# An antibody Fv against a Hyphomonas excisionase

The surface this antibody covers on the Hyphomonas sp. excisionase comprises two helical stretches, a glycine- and proline-rich loop, a short strand and the C-terminal tail. It mixes acidic and basic side chains with aromatic and aliphatic ones.

Target sequence, possibly a single domain: MDDVIERLERIERLLAEQAAQPRYLDTRQASELTGIATVTLERWRVDGEGPPYVKLGRLVKYRTTDLHEFMGARLFGST

Starting Fv: VH: QVQLVQSGAEVKKPGASVKVSCKASGYTFTKHNIHWVRQAPGQRLEWMGWINPQNGNTRYSQKFQDRVTITRDTSTTTAYMELSSLRSEDTAVYYCALKPFPLPGNVLAIWGQGTMVTVSS VL: DIVMTQSPDSLAVSLGERATINCKSSQSLHDPDLDFDSLAWYQQKPGQPPNLLIYWASTRASGVPDRFSGSGSGTDFTLTISSLQAEDVAVYYCHQGLGGTSTFGGGTKVEIK

Backbone model:
């Protein structure tokens, strides 16, 4: 019983480590994740559209969870 | 419950400035842009600009860019719009409105109650 | 800047009849990246803020009755109220949100005949 539980916990930890995406992505990585061109993501930042982003000085980062939510809204917004 | 609650009515003289507040609640403040729109009596709605609360970036209407400043305070979840060098033509109701980040096209889904600003001699 | 022109300026319609409001933009509102038209419709009753009715030309906002519908594409758009109710007396505005700016139409006042 305890051995089975330990195995499950280890598997869950390994899956979380393999499933772990960088929490923050740069514009190129965001483009690769979403399929949206980098120039489009950049234009949207100027236009106040597209996924939310964090500005760290001159660096721009996207939260992976926000990118997923942005993409998911297209799928669920069509009722 | 998502809400935008604005500061109260103001009476100003020409040449003064006004700063209207917009207190947001019921959502993650930094996730959605806040827009400012005004409406003079009997006139159309007139877009003034927006702020990204995450980073403070703004975009202003060309008409207002020399006189408007939009800011936010993330610790109080409040956006502000300041209009300087007031004229009688600036007499209007000023609205803040929420643009939900997943809906492209500057869709203004939630509106504040409006703030009447009267500019008179 | 994109100019938004509404017609008519005012409209009187009998209860239960169809009301039709037109909006034209000076340039296409189509967003080729996401394949939608950046056109919304707002309803404003006296003393109230605007209320979102339609976005992306034809998508009804949550809680908006089925009698409201939007149609059109590119530069020509229509708001239809299929069976006018007393509570539909308001001013209606079209709105473009393309390119990081916004422009509203001049408004159409809808009254009961």
């Amino acid at each position: 019983m305890d051995d089975v539980i330990e195995r499950l916990e280890r598997i869950e930890r390994l899956l979380a480590e393999q499933a772990a995406q960088p929490r923050y992505l740069d514009t190129r990585q965001a483009s690769e994740l979403t399929g949206i061109a980098t120039v489009t993501l950049e234009r949207w930042r100027v236009d106040g559209e597209g996924p939310p982003y964090v500005k760290l000085g001159r660096l721009v980062k996207y939260r992976t969870t926000d990118l997923h939510e942005f993409m998911g809204a297209r799928l669920f917004g069509s009722t | 419950q998502v809400q935008l609650v604005q500061s109260g009515a103001e009476v100003k003289k020409p040449g003064a400035s006004v700063k209207v507040s917009c207190k947001a609640s019921g959502y993650t403040f930094t996730k959605h842009n806040i827009h400012w729109v005004r409406q003079a009596p009997g006139q159309r709605l007139e877009w003034m600009g927006w702020i990204n609360p995450q980073n403070g970036n703004t975009r202003y209407s060309q008409k207002f860019q020399d006189r408007v400043t939009i800011t936010r305070d993330t610790s109080t979840t409040t956006a502000y719009m300041e209009l300087s060098s007031l004229r009688s033509e600036d007499t209007a109701v000023y609205y803040c409105a929420l643009k939900p980040f997943p809906l492209p096209g500057n869709v203004l889904a939630i509106w504040g109650q409006g703030t009447m600003v009267t500019v008179s001699s | 800047d994109i100019v938004m022109t509404q017609s008519p300026d005012s409209l009187a319609v009998s209860l239960g009849e169809r009301a039709t409001i037109n909006c034209k933009s000076s340039q296409s509102l189509h967003d080729p990246d996401l394949d939608f038209d950046s056109l919304a419709w707002y309803q404003q009753k006296p003393g109230q803020p605007p209320n979102l009715l339609i976005y992306w030309a034809s998508t009804r906002a949550s809680g908006v009755p089925d009698r409201f519908s939007g149609s059109g594409s590119g530069t020509d758009f229509t708001l239809t109220i299929s069976s006018l109710q007393a509570e539909d007396v308001a001013v209606y505005y079209c709105h473009q949100g393309l390119g990081g700016t916004s422009t509203f139409g001049g408004g159409t006042k809808v009254e009961i005949k």

Numbering is sequential along each chain. All structures and binding effects here are computed, and would need experiments to confirm them. Each mutant is built on and compared with the working design, the best so far, which changes only where stated.

## 1. Light D33E

Light D33 lies in CDR-L1, with no assignable contacts because the starting Fv cannot be placed reliably on the target. Lengthening it to glutamate is predicted to be neutral. The placement stays uncertain, so we learn little about this position.

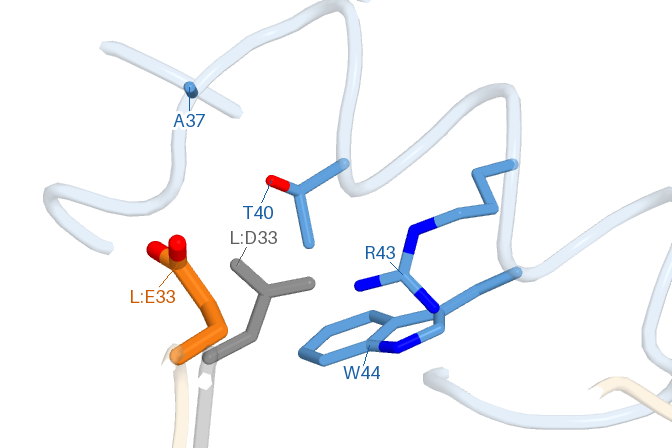
Light D33E with target T40, R43 and W44; in the close-ups the old side chain is gray, the new one orange and target residues blue. Each close-up shows one of several predicted models, with close polar atoms joined by dashes; the text follows the consensus of the predictions, so the two can differ.

## 2. Heavy P102T

Heavy P102, in CDR-H3, likewise has no dependable contacts. Threonine is predicted to improve binding greatly, and this mutant becomes the working design. The Fv now docks convincingly, with heavy T102 against target A73. Removing the proline ring may free the loop to fit against that helix.

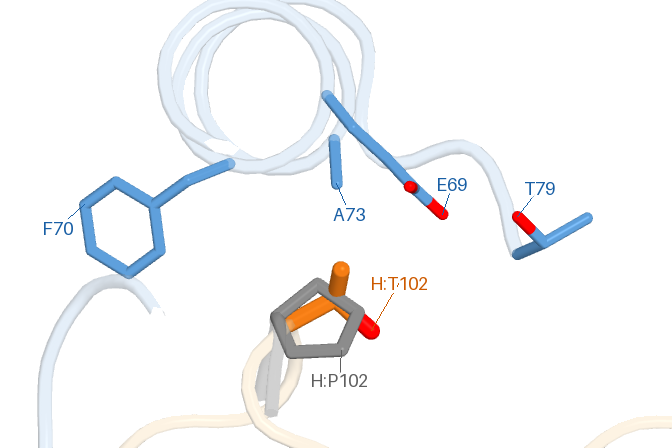
Heavy P102T with target E69, F70 and A73.

## 3. Heavy N106G + light F36Y

Heavy N106, in CDR-H3, hydrogen-bonds to target E49 through its backbone, while light F36, in CDR-L1, grazes target R74. The pair is superior by the score, and both mutations are carried forward.

Heavy G106 keeps the backbone bond, and light Y36 makes no persistent contact. Heavy K99 settles against target E49, though heavy Q54 loses a hydrogen bond to the target K55 backbone. Glycine may make room around E49, but the two contributions cannot be separated.

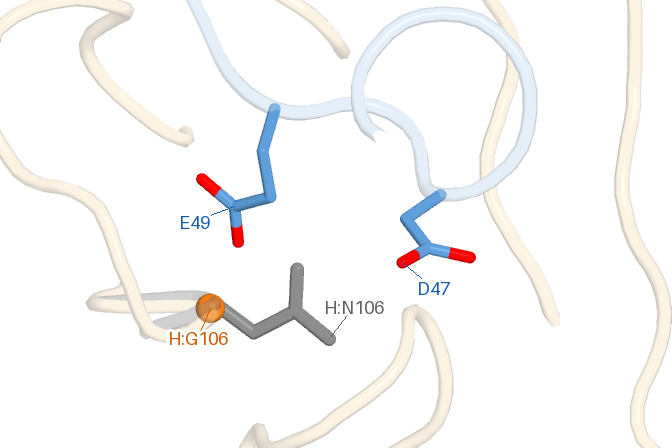
Heavy N106G with target D47 and E49.

## 4. Heavy F101Y

Heavy F101, in CDR-H3, nestles against target P52, E69 and F70. With tyrosine, the modelled interface deteriorates. The ring keeps its neighbours and adds a hydrogen bond to E69, but heavy K31 leaves target P52 and light D33 loses its hydrogen bond to target T40. Accommodating the hydroxyl perhaps shifts the whole Fv.

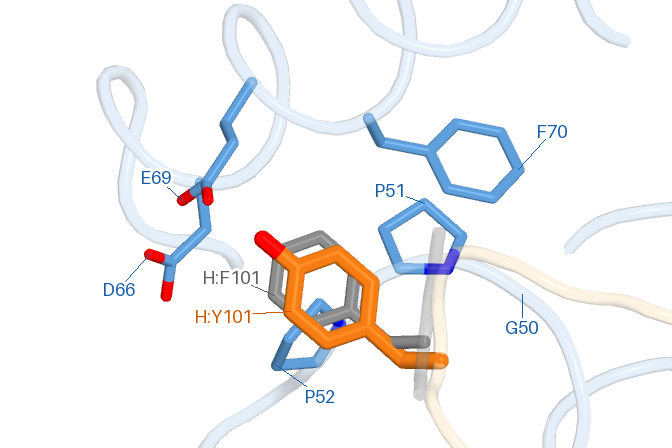
Heavy F101Y with target P52, E69 and F70.

## 5. Heavy R59Q + light G97T

Heavy R59, in CDR-H2, forms a salt bridge with target D47; light G97, in CDR-L3, brushes target E49. This mutant is a much poorer predicted binder.

Heavy Q59 only skims target V46 and D47, and light T97 remains marginal. Heavy T102 reaches target E69, but heavy K99 no longer nestles against E49. The missing salt bridge is the likeliest cause, although the threonine may contribute.

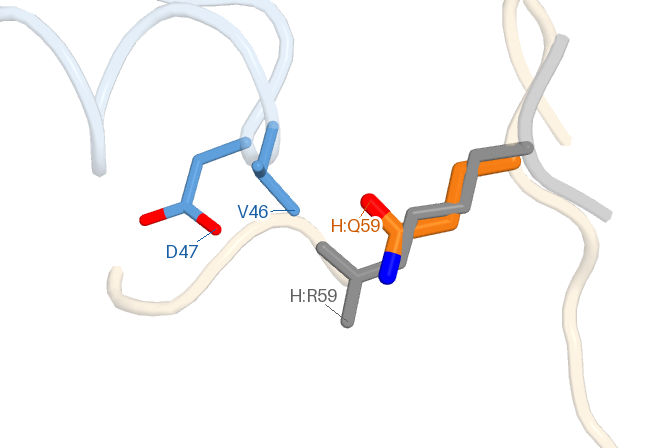
Heavy R59Q with target V46 and D47.

## 6. Heavy Q54R

Heavy Q54, in CDR-H2, rests on V54 of the target strand. Arginine is predicted to impair binding. It keeps that contact and forms a salt bridge with target D66. Heavy K31 loses target P52 but pairs with E69, and heavy N57 hydrogen-bonds to target Y53. These apparent gains do not explain the result; exposed ion pairs may simply not repay the cost of shedding water.

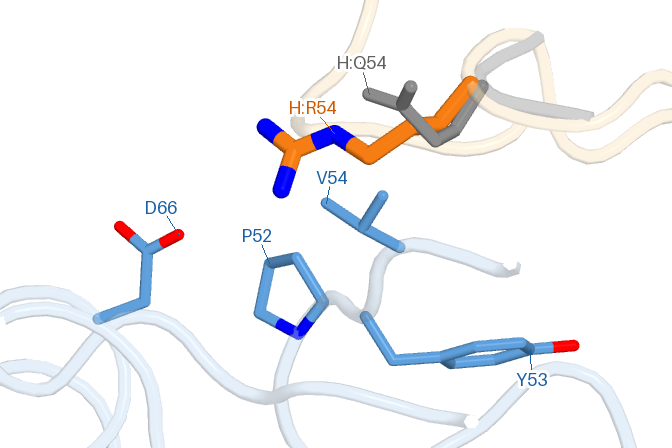
Heavy Q54R with target V54 and D66.

## 7. Heavy G106D

Heavy G106 meets target E49 through a backbone hydrogen bond. Aspartate is predicted to be strongly deleterious. The bond survives, but the new carboxylate sits close to that of E49, and repulsion probably unsettles the interface. Heavy K99 loses its packing against target E49, heavy K31 its contact with P52, and light D33 its hydrogen bond to T40.

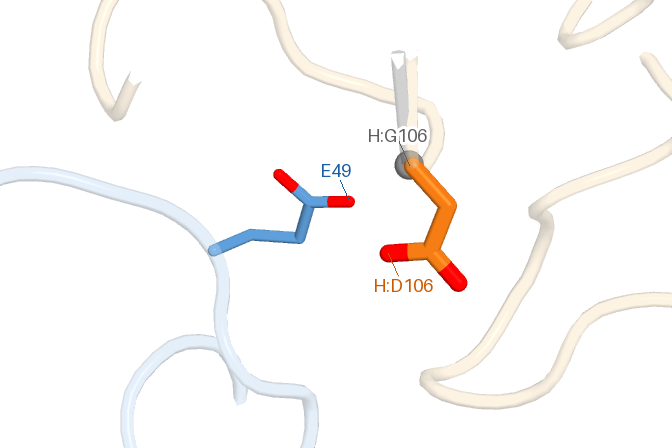
Heavy G106D with target E49.

## 8. Heavy K31Y + light G100K

Heavy K31, in CDR-H1, lies against target P52 and D66, forming a salt bridge with the latter. Light G100, in CDR-L3, just reaches target D47. The modelled interface deteriorates sharply.

Heavy Y31 keeps the packing and hydrogen-bonds to target R63 and D66, but cannot form an ion pair. Light K100 presses on target V46 and D47, and the bridge from heavy R59 to D47 disappears. Either lost charge interaction could account for the decline.

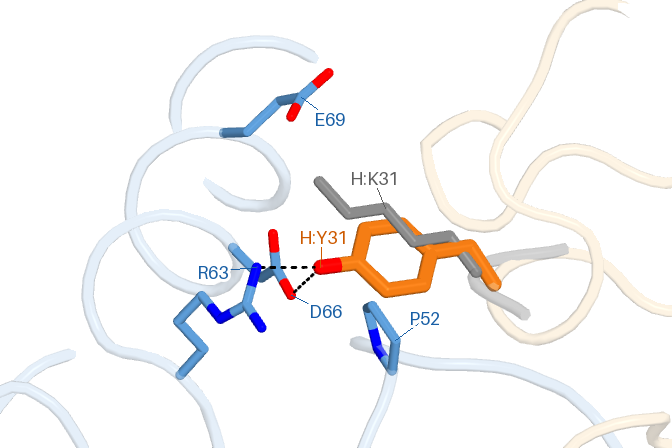
Heavy K31Y with target P52, R63 and D66.

## 9. Heavy G106R

Heavy G106, with its backbone bond to target E49, now receives a positive side chain. The mutant is inferior by the score. Arginine keeps that bond and adds one to the target D47 backbone, but heavy W50 loses contact with target V46. Since both charges fare worse than glycine, space is probably limited here.

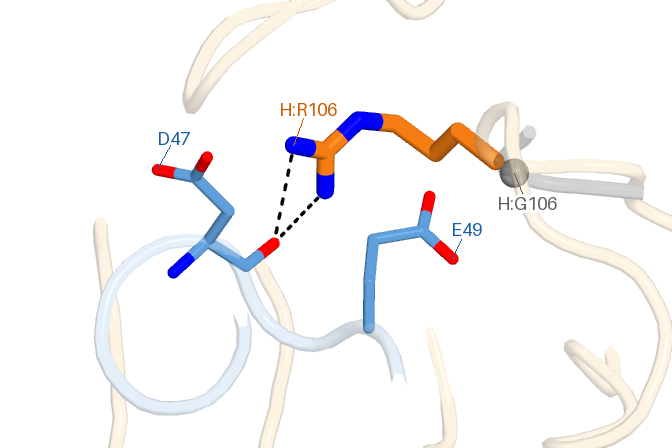
Heavy G106R with target D47 and E49.

## 10. Light G99P

Light G99, in CDR-L3, makes glancing contact with target D47. Proline yields a poorer predicted binder. Its ring sits against D47, and heavy T102 gains target E69. No lost contact explains this, though proline may constrain the loop or crowd the carboxylate.

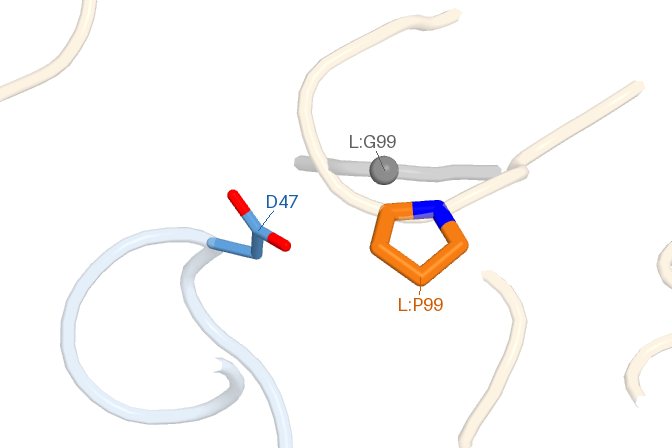
Light G99P with target D47.

## 11. Light W56D

Light W56, in CDR-L2, lies on G77 in the target's tail. Aspartate leaves predicted binding essentially unchanged. It has no lasting contact, and heavy K99 loses packing against target E49. Meanwhile, light D31 pairs with target R43 and heavy Q54 bonds to the target K55 backbone. The tail contact seems dispensable, or else compensated.

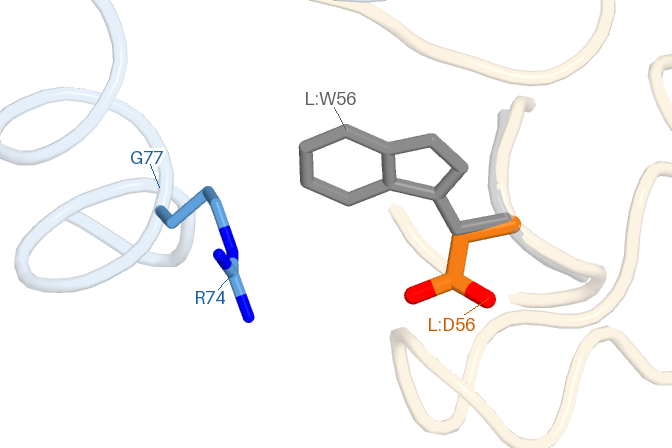
Light W56D with target R74 and G77.

## 12. Heavy F101L + light G100H

Heavy F101 sits against target P52, E69 and F70, and light G100 grazes target D47. Together these mutations are predicted to be deleterious.

Heavy L101 contacts target E49, G50 and P52, abandoning the helix, although heavy T102 picks up P52 and E69. Light H100 leans on target D47. Heavy R59 loses its bridge to D47, heavy W50 its packing on target V46, and heavy K99 its packing on E49. Both the missing phenyl ring and crowding at D47 are plausible causes.

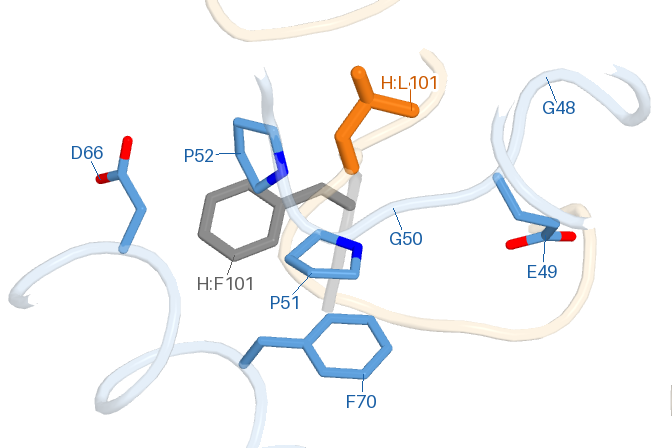
Heavy F101L with target E49, G50, P52 and F70.

## 13. Heavy N55V

Heavy N55, in CDR-H2, hydrogen-bonds to target Y53. Valine is predicted to be beneficial and joins the working design. It lies against target Y53 and K55, while heavy K31 and K99 give up packing on target P52 and E49, respectively. An aromatic ring and a lysine's aliphatic stem offer a nonpolar surface, and covering it is probably worth more than the hydrogen bond.

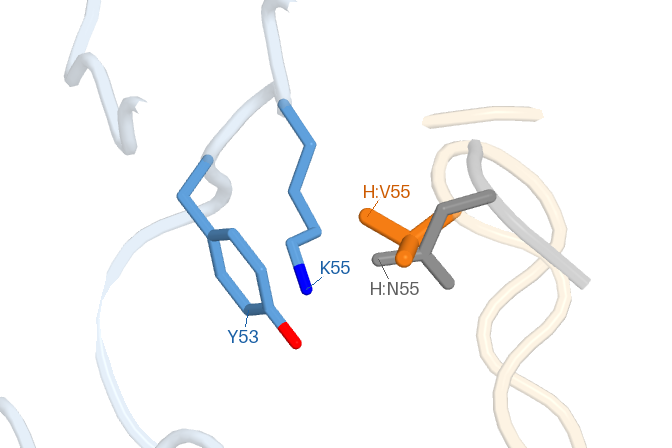
Heavy N55V with target Y53 and K55.

## 14. Light Y55E

Light Y55, a framework residue, lightly touches target S78. With glutamate, the mutant is inferior by the score. The new side chain makes no stable target contact. So small a loss hardly explains the outcome; the tyrosine may help support the neighbouring loops.

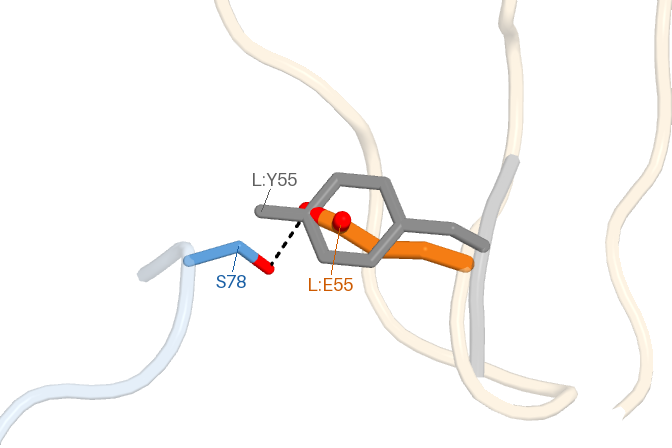
Light Y55E with target S78.

## 15. Light T59K

Light T59, in CDR-L2, has no regular partner on the target. The predicted effect of lysine is neutral. It merely brushes target G77, consistent with a position at the rim of the interface.

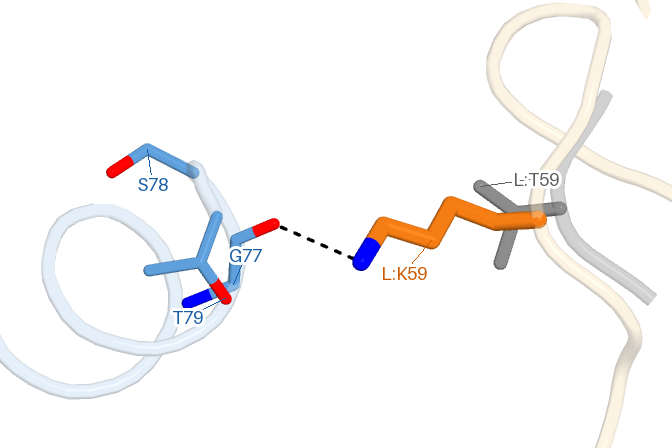
Light T59K with target G77, S78 and T79.

## 16. Heavy K99G + heavy P104S

Both positions are in CDR-H3: heavy K99 forms a salt bridge with target E49, which heavy P104 grazes. The pair is predicted to impair binding severely. The Fv can no longer be placed reliably, so no new contacts can be assigned. Losing the partner for E49 is a likely cause, but both mutations could also loosen the loop.

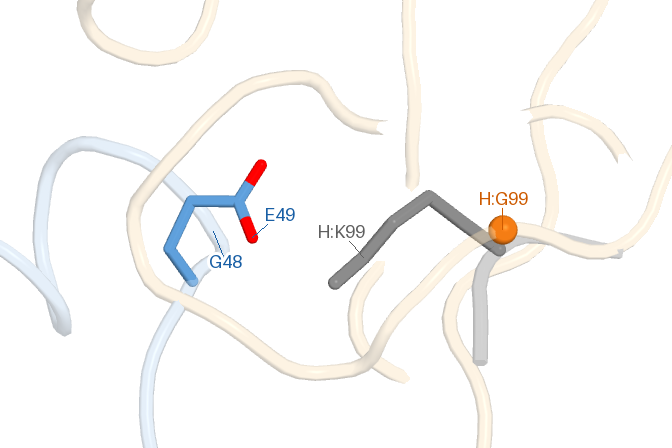
Heavy K99G, laid onto the earlier design's pose, with target G48 and E49.

## 17. Light L34V + light G100W

Light L34, in CDR-L1, lies against target W44 and R74, while light G100 skims target D47. The result is a poorer predicted binder.

The shorter light V34 scarcely reaches its partners, and light W100 sits on D47. Light D31 gains a bridge to target R43, but heavy W50 loses target V46, and heavy R59 again loses its bridge to D47. Looser packing and crowding may both contribute.

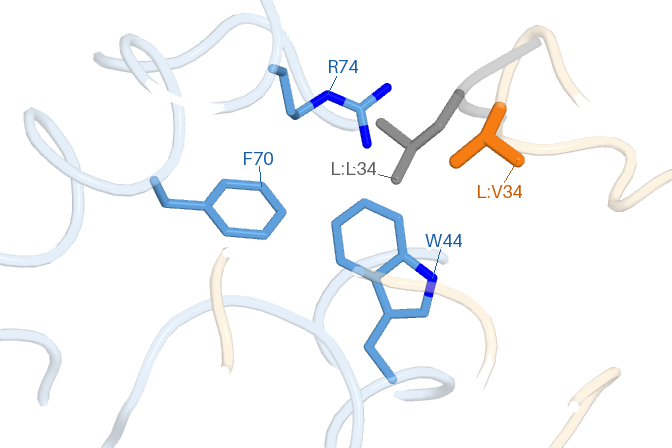
Light L34V with target W44 and R74.

## 18. Heavy Q54S

Heavy Q54 still rests on target V54. Serine makes little difference to predicted binding. It trades that packing for a hydrogen bond to the target Y53 backbone. This position apparently accepts neutral polar residues more readily than arginine.

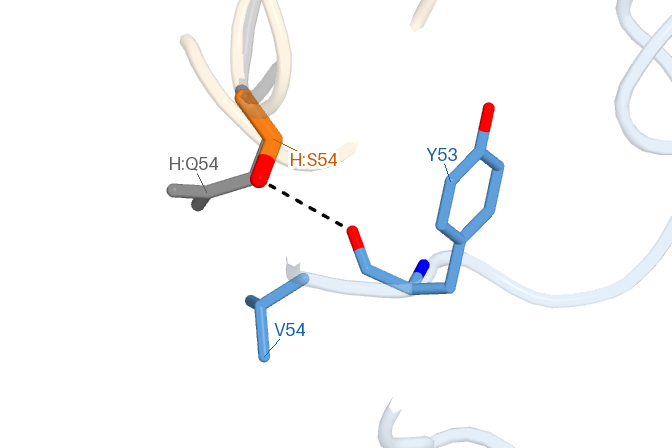
Heavy Q54S with target Y53 and V54.

## What the target wants

The best design is mutant 13, carrying heavy N55V + P102T + N106G and light F36Y. It is a far better predicted binder than the start, with a confidently modelled interface.

Final Fv: VH: QVQLVQSGAEVKKPGASVKVSCKASGYTFTKHNIHWVRQAPGQRLEWMGWINPQVGNTRYSQKFQDRVTITRDTSTTTAYMELSSLRSEDTAVYYCALKPFTLPGGVLAIWGQGTMVTVSS VL: DIVMTQSPDSLAVSLGERATINCKSSQSLHDPDLDYDSLAWYQQKPGQPPNLLIYWASTRASGVPDRFSGSGSGTDFTLTISSLQAEDVAVYYCHQGLGGTSTFGGGTKVEIK

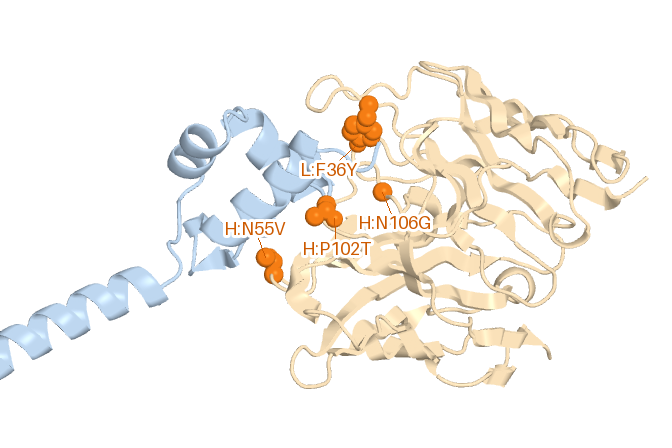
The final complex, with the target pale blue, the binder pale orange and side chains that differ from the start as orange spheres.

The predictions favor positive partners for the target's acids: heavy R59 for D47, heavy K99 for E49 and heavy K31 for D66, although each was replaced only alongside another mutation. Target E49 also takes backbone hydrogen bonds from heavy G105 and G106, and heavy N33 bonds to the target G48 backbone.

Around this polar centre, they favor close packing: heavy F101 on target P52 and F70, threonine rather than proline at heavy 102 beside target A73, and valine at heavy 55 on target Y53 and K55. Heavy W50 covers target V46 to G48, light L34 meets target W44 and R74, and light D33 engages target T40 and R43. The CDR-L2 positions facing the tail appear tolerant, whereas the adjacent framework tyrosine is best retained.

The models argue against charge or bulk at heavy 106, especially an acid, and against proline at light 99. Large residues at light 100 are also suspect, since every mutant carrying one loses the heavy R59 bridge to target D47. Extra polar contacts, as with heavy F101Y and Q54R, do not by themselves improve predicted binding.